# Recognition of a MaoC family dehydratase by a minibinder

The target was a MaoC family dehydratase.

Target sequence: MKTPRFDAVHVGDLLPGLVAGPITRHTLGVYAGASGDYNPLHIDADVARQAGMTDVIAHGMLSAAYLARVINRWVDQAALRHLGVRFVAITHLGDTVCCQAKVTGKFVQDEENRVELELTARNQAGQIKLTGSAVVALP

Starting binder sequence: SIFSFEGKTFELTESSLPRDENGKVISPADLNGNKNSKESLKKYFKEFFKKQGVSDKDAESIFEAMLKVFGPEDALIMIILAYSADI

In silico complex, binder last:
């Protein structure tokens, strides 16, 4: 991915998006180990059903990681200044995670050219699961 | 609860990003081509799990499984987010 210069970026620009998943039980098992989030709602279908769900549910932070990859494909990790994510709805087993980012602002702070991004993650049916924002530095 | 994630927010700032022994922010490319950065990230991973009572050997096995299943780009991001959420 080629990082653009600040002057080449315009409010309203869409970053290259990505589609992750579908989320499987294996995905969630490995992520639980990797993240240390062993909440049984992500692991034990009996517990999830007792809590009123049809099956285990995905970790919200797993989808946040997919959403963050959109940024990391655009700019180096060192250029990230802020990332904020709001968890809107549960991502379910079998879902795909469709990630998009849009430029919503350009500004200078601390003598550094910065771009603000609006982030969304949707399932295969277009339902919003996560919203967020990020600030990145551009050359 | 089923709604424990709804409305919850998460924030990450530059200061929370993992760095190698030279202070450089670790990038996904470093996981495939730079032994020092991969080892530095593995060290962060092991230290994170040591606080939770996981042996170094088990933490290394989880780290390698994560790279295999998710690839280096997603694995790095997942480690960053996991460390930031451990507050």
């Amino acid at each position: 991915m080629k990082t653009p210069r600040f002057d080449a970026v315009h409010v309203g620009d869409l970053l290259p998006g990505l589609v992750a998943g579908p989320i499987t039980r294996h995905t969630l098992g490995v992520y639980a180990g990797a993240s240390g989030d062993y909440n049984p709602l992500h692991i034990d279908a009996d517990v999830a059903r007792q809590a009123g769900m049809t099956d285990v549910i995905a970790h919200g932070m797993l989808s946040a990681a997919y959403l963050a990859r959109v940024i990391n494909r655009w700019v180096d990790q060192a250029a990230l200044r802020h990332l904020g994510v709001r968890f809107v709805a549960i991502t379910h087993l079998g879902d795909t995670v469709c990630c998009q980012a849009k430029v919503t602002g350009k500004f200078v702070q601390d003598e550094e050219n910065r771009v603000e991004l609006e982030l969304t993650a949707r399932n295969q049916a277009g339902q919003i699961k996560l919203t967020g924002s990020a600030v990145v530095a551009l050359p | 609860s089923i709604f424990s994630f709804e409305g919850k927010t998460f924030e990450l700032t530059e200061s929370s990003l993992p760095r190698d022994e030279n202070g450089k922010v670790i990038s996904p490319a470093d996981l495939n081509g730079n032994k020092n950065s991969k080892e530095s990230l593995k060290k962060y991973f092991k230290e994170f799990f040591k606080k939770q009572g996981v042996s170094d050997k088990d933490a290394e096995s989880i780290f390698e499984a994560m790279l295999k299943v998710f690839g280096p780009e997603d694995a790095l991001i997942m480690i960053i987010l996991a460390y930031s959420a451990d507050i």

All structures, and all judgments of whether a mutation strengthened, weakened or maintained binding, were computed rather than measured.

## Round 1: L17F and F48T

Binder loop residue L17 rested against target Q77, while F48, in helix 1, grazed target S35. With L17F and F48T, the design was inferior by the score to the starting binder, which remained the baseline. No reliable binding geometry emerged, so contacts could not explain the decline.

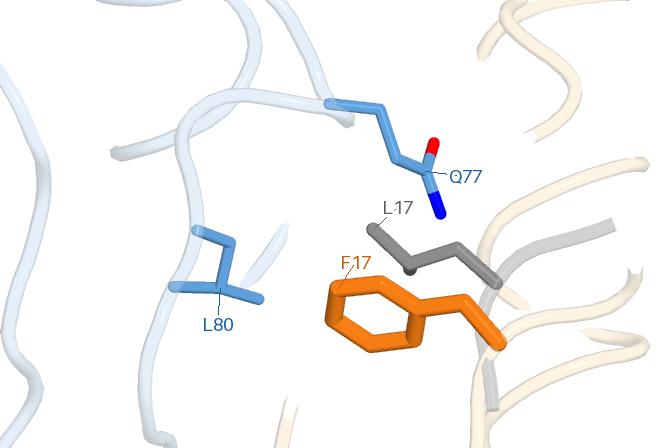
L17F beside target Q77 and L80, with the old side chain gray, the new one orange and target residues blue. In every panel, a dashed line is a polar contact in that particular model; the text follows the consensus of the predictions, so the two can differ.

## Round 2: E6M, K8M and D74W

E6M, K8M and D74W replaced charged binder residues. E6 had touched target V88, K8 had hydrogen bonded backbone to backbone with target F87, and D74, in helix 3, had contacted target Y66 and formed a salt bridge with target R69.

The variant was far inferior and was dropped. Its placement on the target was uncertain. Trading the salt bridge for a bulky indole was a plausible cause, although the mutations were not separated.

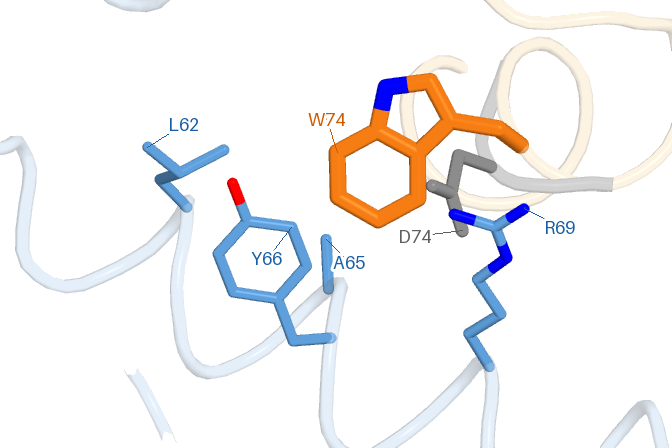
D74W with target L62, A65, Y66 and R69.

## Round 3: F10V, F45W and I80A

On the binder's strand, F10 lay against target M61 and F87 and paired with the backbone of target V85. Helical residues F45 and I80 touched target A34 and Q77, respectively. Together, F10V, F45W and I80A proved inferior to the baseline and were discarded. The complex could not be modelled with confidence, so lost packing at the shortened side chains remained a conjecture.

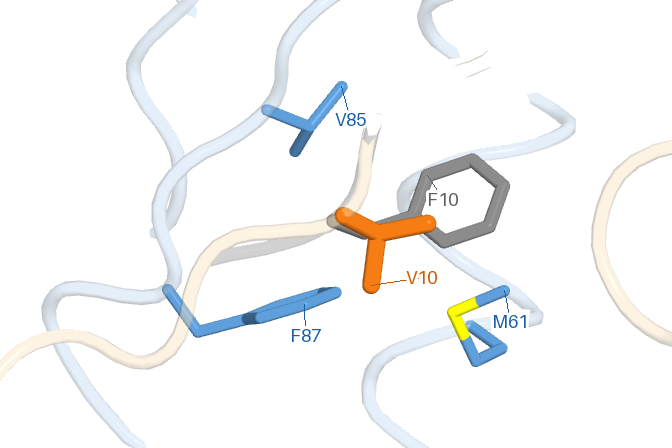
F10V near target M61, V85 and F87.

## Round 4: I2M, V69F and F70Y

I2M altered a binder loop residue with no persistent target contact. In helix 2, V69F enlarged a neighbor of target V30, and F70Y added a hydroxyl to a ring seated against target T27, V30 and Y31.

By the score this combination was inferior, and the baseline stood. No dependable pose was found. Crowding or burial of the hydroxyl may have contributed.

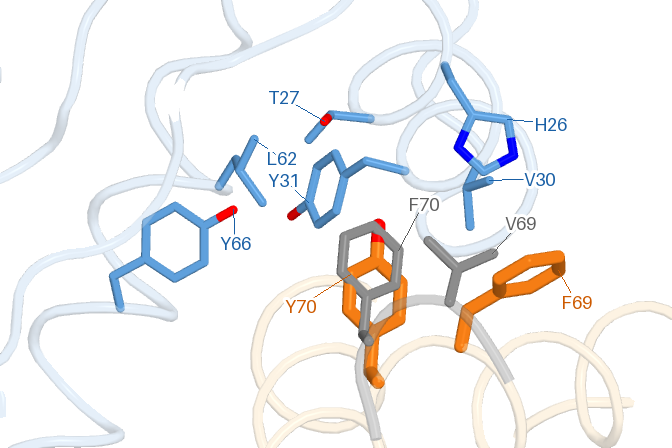
F70Y and V69F with target H26, T27, V30, Y31, L62 and Y66.

## Round 5: V69E

V69E placed a carboxylate where the binder's valine had touched target V30. The mutant was superior by the score and became the baseline.

E69 kept that contact and added hydrogen bonds to target H26 and T27. Elsewhere, binder S4 gained a hydrogen bond to target H42, and binder F70 reached target L62. Glutamate probably suited this site because its methylenes could cover the nonpolar surface while its tip met the polar groups beside it.

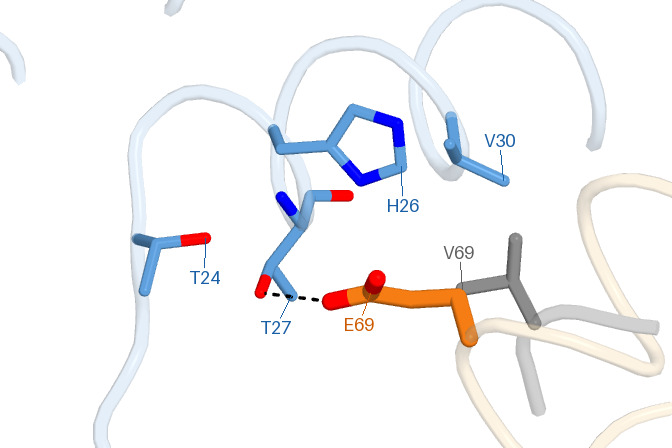
V69E with target T24, H26, T27 and V30.

## Round 6: E11R, P28D and A65L

The binder's E11 hydrogen bonded to target H82, its loop residue P28 leaned on target N72, and its helical A65 skimmed target V30. E11R, P28D and A65L gave an inferior design, which was not kept.

R11 and D28 made only glancing contacts, and L65 gained nothing from its size. Binder L12 reached target L80, but F3 and S4 lost interactions. The decline may have reflected these scattered losses, with no single mutation identifiable as the cause.

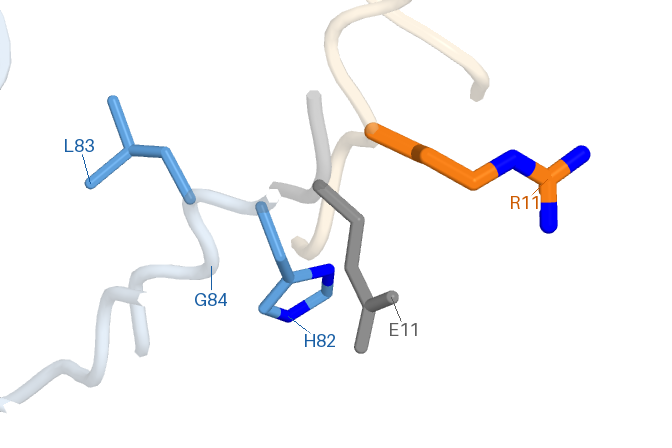
E11R alongside target H82, L83 and G84.

## Round 7: G7V, K8Y and L12W

G7V, K8Y and L12W added bulk along the binder's strand. G7 had made backbone hydrogen bonds with target R86 and F87, K8 with target F87, and L12 with target L83, against which it also packed.

The result was comparable to the baseline and was not adopted. The pose shifted: V7 touched target R86, Y8 lay on target F87 and paired with the backbone of target V85, and W12 met target L80. New contacts apparently offset the loss of the original strand pairing.

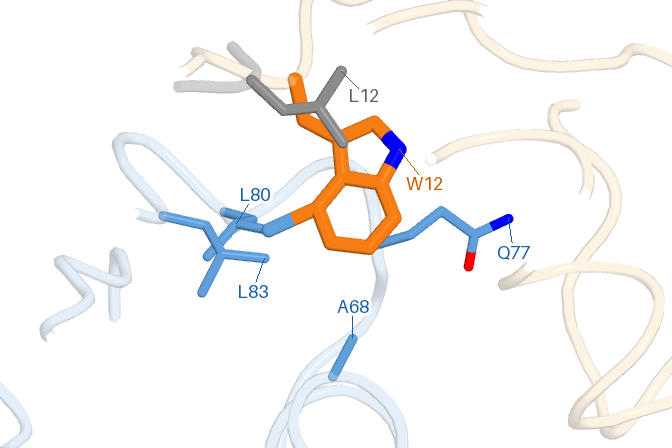
L12W with target A68, Q77, L80 and L83, the old binder superimposed on the new pose.

## Round 8: I77R

I77R changed a residue of binder helix 3 that nestled against target A65, A68 and R69. This single mutation was far inferior by the score and was rejected. No trustworthy complex was predicted. Arginine probably fitted poorly because it brought a long, charged group into nonpolar packing, next to the like charge of target R69.

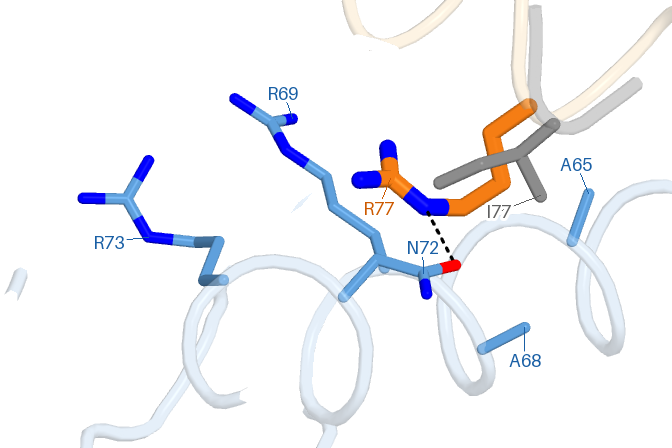
I77R among target A65, A68, R69, N72 and R73.

## Round 9: M66A

M66A shortened a side chain of binder helix 2 that pressed on target A34. The alanine variant was superior and was carried forward.

A66 only brushed target V30 and A34, and binder S4 lost its hydrogen bonds to target H42, A58 and G60. The contacts therefore did not explain the gain, though a smaller residue might have eased the fit between the helices.

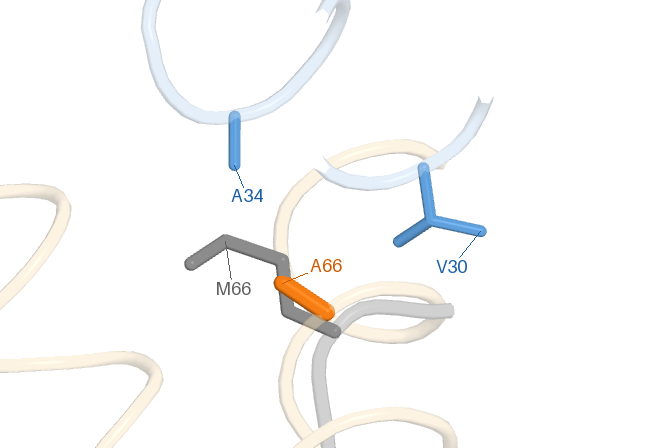
M66A opposite target V30 and A34.

## Round 10: E11Q and F70L

Binder E11 touched and hydrogen bonded to target H82, while F70 spanned target T27, V30, Y31 and L62. E11Q and F70L left the design far inferior to the baseline, and neither was retained.

Q11 preserved the hydrogen bond, but L70 reached only target V30, and binder F45 and F49 came away from target A34. Loss of the broad aromatic surface seemed the likelier cause, although F70L was not tested alone.

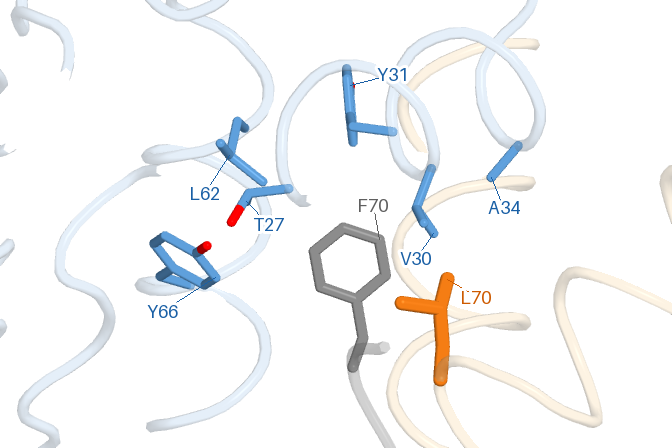
F70L with target T27, V30, Y31, A34, L62 and Y66.

## Round 11: F49M and M78I

F49M altered a contact between binder helix 1 and target A34. M78I, in helix 3, replaced a methionine that touched target Y31, L62, A65 and Y66. The pair was superior by the score, and both entered the baseline.

M49 merely grazed target G33 and A34, and I78 retained only target Y31. These thinner contacts did not account for the improvement, and neither mutation could be credited individually.

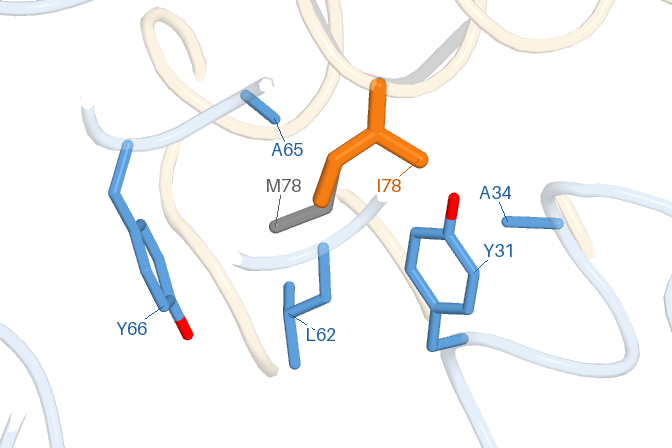
M78I with target Y31, A34, L62, A65 and Y66.

## Round 12: K8D, L12M and I62K

K8D and L12M changed binder strand residues paired with the backbones of target F87 and L83, respectively. I62K changed a helix 2 residue lying against target G33 and A34. The resulting design was superior and replaced the baseline.

Strand pairing survived, M12 packed against target L80 as well as L83, and K62 touched target G33 while hydrogen bonding to target Y38. The reach of the longer side chains may have outweighed a lost salt bridge between binder E14 and target R81.

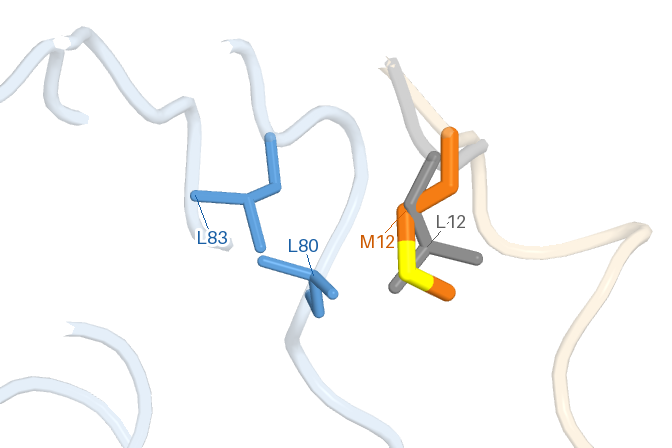
L12M beside target L80 and L83.

## Round 13: E6V, E11S and L76Y

Binder E6 contacted target V88, E11 hydrogen bonded to target H82, and L76, in helix 3, had no lasting partner. With E6V, E11S and L76Y the design was superior by the score, and all were kept.

V6 covered target V88 and A89, Y76 reached target Q77, and S11 gave up the hydrogen bond. Added packing, including a nonpolar match between valine and the target loop, was a reasonable explanation. The bond to target H82 appeared dispensable.

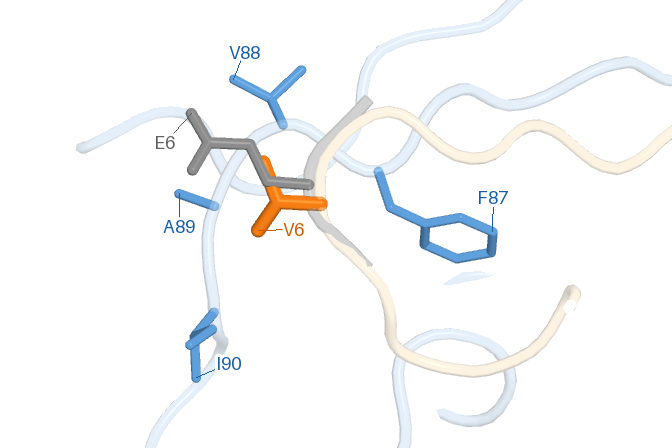
E6V near target F87, V88, A89 and I90.

## Round 14: F3Q and L81A

F3Q and L81A removed hydrophobic bulk from the binder. Both old side chains had touched target M61, and L81, in helix 3, also met target A64 and A65. The variant was about level with the baseline, which stayed in place.

Q3 and A81 made only faint contacts, but binder I2 and S4 now packed against target M61. The binder's N-terminal loop may have compensated by rearranging.

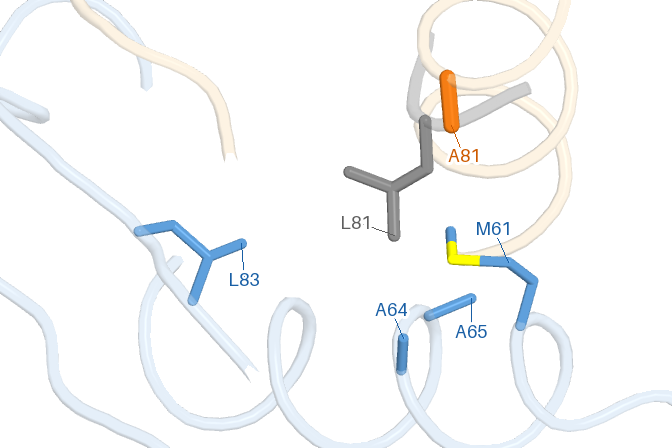
L81A with target M61, A64, A65 and L83.

## Round 15: F3Y, F45L and L81I

F3Y and L81I changed the same binder neighbors of target M61, while F45L replaced the ring resting on target A34. By the score the combination was far inferior, and it was set aside.

Neither Y3 nor L45 held a steady contact. I81 touched target A64, A65 and A68 but no longer M61, and binder K62 lost its bond to target Y38. Uncovering target M61 without the compensation of round 14 may have mattered, as may the weakened packing of binder helix 1.

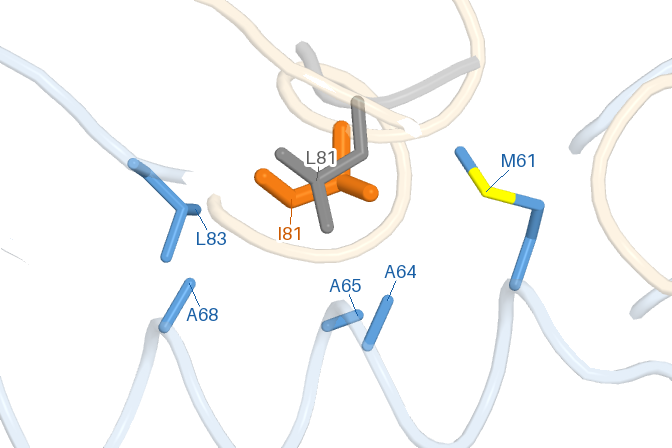
L81I with target M61, A64, A65, A68 and L83.

## Round 16: I2T, D8N and F45W

In the binder, I2 had no regular partner, D8 paired with the backbone of target F87, and F45 touched target A34. I2T, D8N and F45W were collectively inferior, leaving the baseline unchanged.

N8 and W45 preserved their predecessors' contacts. However, binder K62, E69 and F70 lost interactions with target Y38, T27 and L62, respectively. The larger indole might have disturbed the seating of helix 2, but its effect was not isolated.

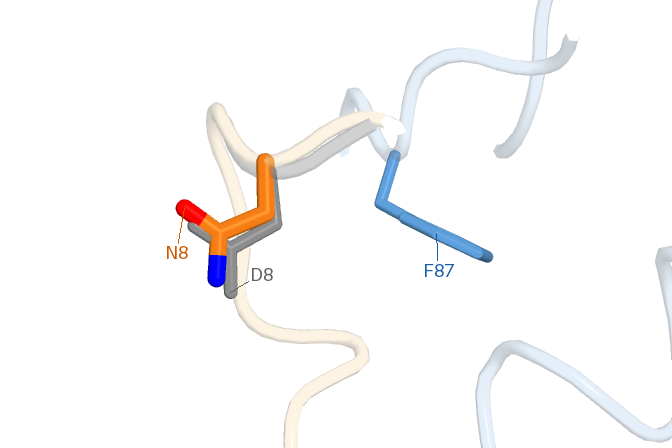
D8N beside target F87.

## Round 17: F45H

F45H put a smaller, polar ring where the binder's phenylalanine met target A34. The mutant was roughly equivalent by the score and was not taken forward. H45 hydrogen bonded to the backbone of target A34, while binder K62 lost its bond to target Y38. A polar interaction apparently could stand in for nonpolar packing here.

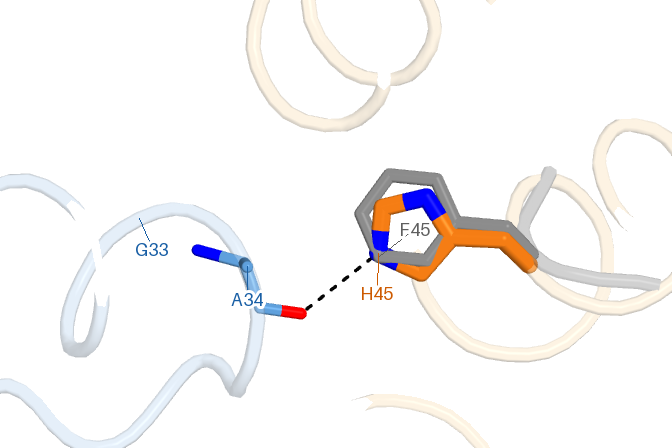
F45H next to target G33 and A34.

## Round 18: F3H

F3H replaced the binder loop residue that lay on target M61. The design was neither clearly superior nor inferior, so the baseline was retained. H3 only skimmed target F87, suggesting that the phenylalanine's packing contributed little on its own.

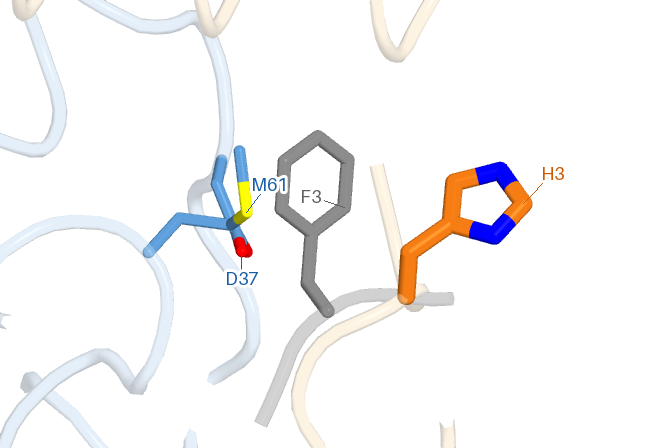
F3H with target D37 and M61.

## Round 19: S4Y, V6L and Q52K

Binder S4 hydrogen bonded to target H42 and the backbone of target G60, V6 covered target V88 and A89, and Q52, in helix 1, brushed target S35 and G36. S4Y, V6L and Q52K produced a design on a par with the baseline, and they were not adopted.

Y4 packed against target M61 and F87, L6 kept only target A89, and K52 settled on target G36. The new packing seemed to balance what was lost.

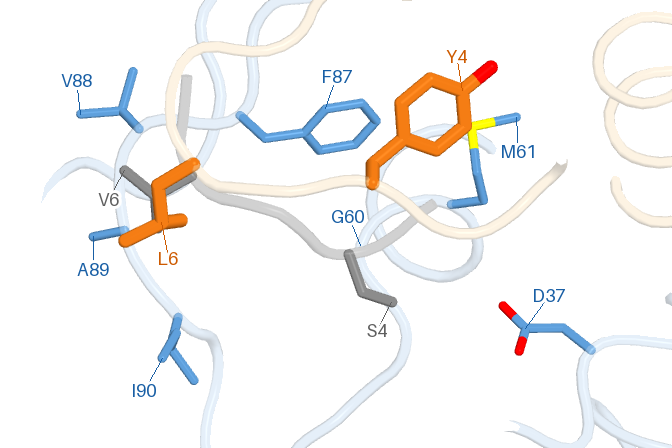
V6L and S4Y with target D37, G60, M61, F87, V88, A89 and I90.

## The final design

The best design was that of round 13. It carried E6V, K8D, E11S, L12M, F49M, I62K, M66A, V69E, L76Y and M78I. It was far superior to the starting binder by the score, and its interface was predicted with confidence.

Final binder sequence: SIFSFVGDTFSMTESSLPRDENGKVISPADLNGNKNSKESLKKYFKEFMKKQGVSDKDAESKFEAALKEFGPEDAYIIIILAYSADI

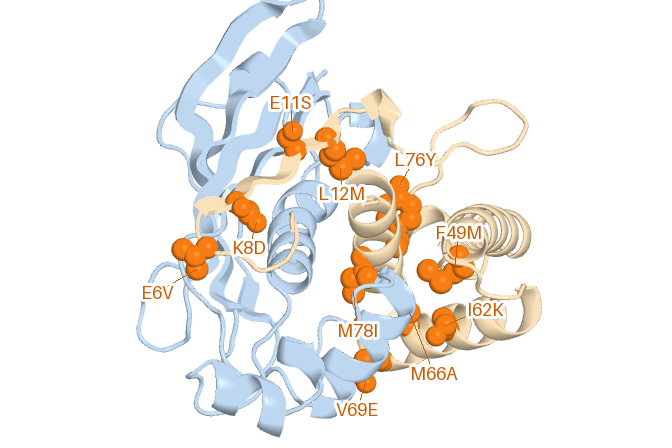
The whole final complex, with the target pale blue, the binder pale orange and side chains that differ from the start as orange spheres.

## What the target wanted from a binder

The predictions favored a binder strand paired with target L83, V85 and F87 through the backbones of positions 7, 8, 10 and 12. Nonpolar side chains accompanied this pairing in the best design: valine at binder position 6, phenylalanine at 10 and methionine at 12.

Against the target helix running from H26 to S35, the clearest preferences were for a hydrogen-bonding glutamate at binder position 69 and a small residue at 66. Combined mutations also supported phenylalanine at 70 and a lysine at 62 able to reach target Y38. Binder position 45 accepted phenylalanine or histidine. In binder helix 3, the favored arrangement placed aliphatic residues at 77 and 78 and an acidic residue at 74, opposite target R69.

The predictions disfavored arginine at binder position 77, and combinations that replaced binder F10, F70 or D74 or put tryptophan or leucine at 45. Binder positions 3, 4 and 81 were more forgiving in variants that kept target M61 covered. More contact did not always mean stronger predicted binding, and matching each side chain's size and polarity to its site appeared to matter more.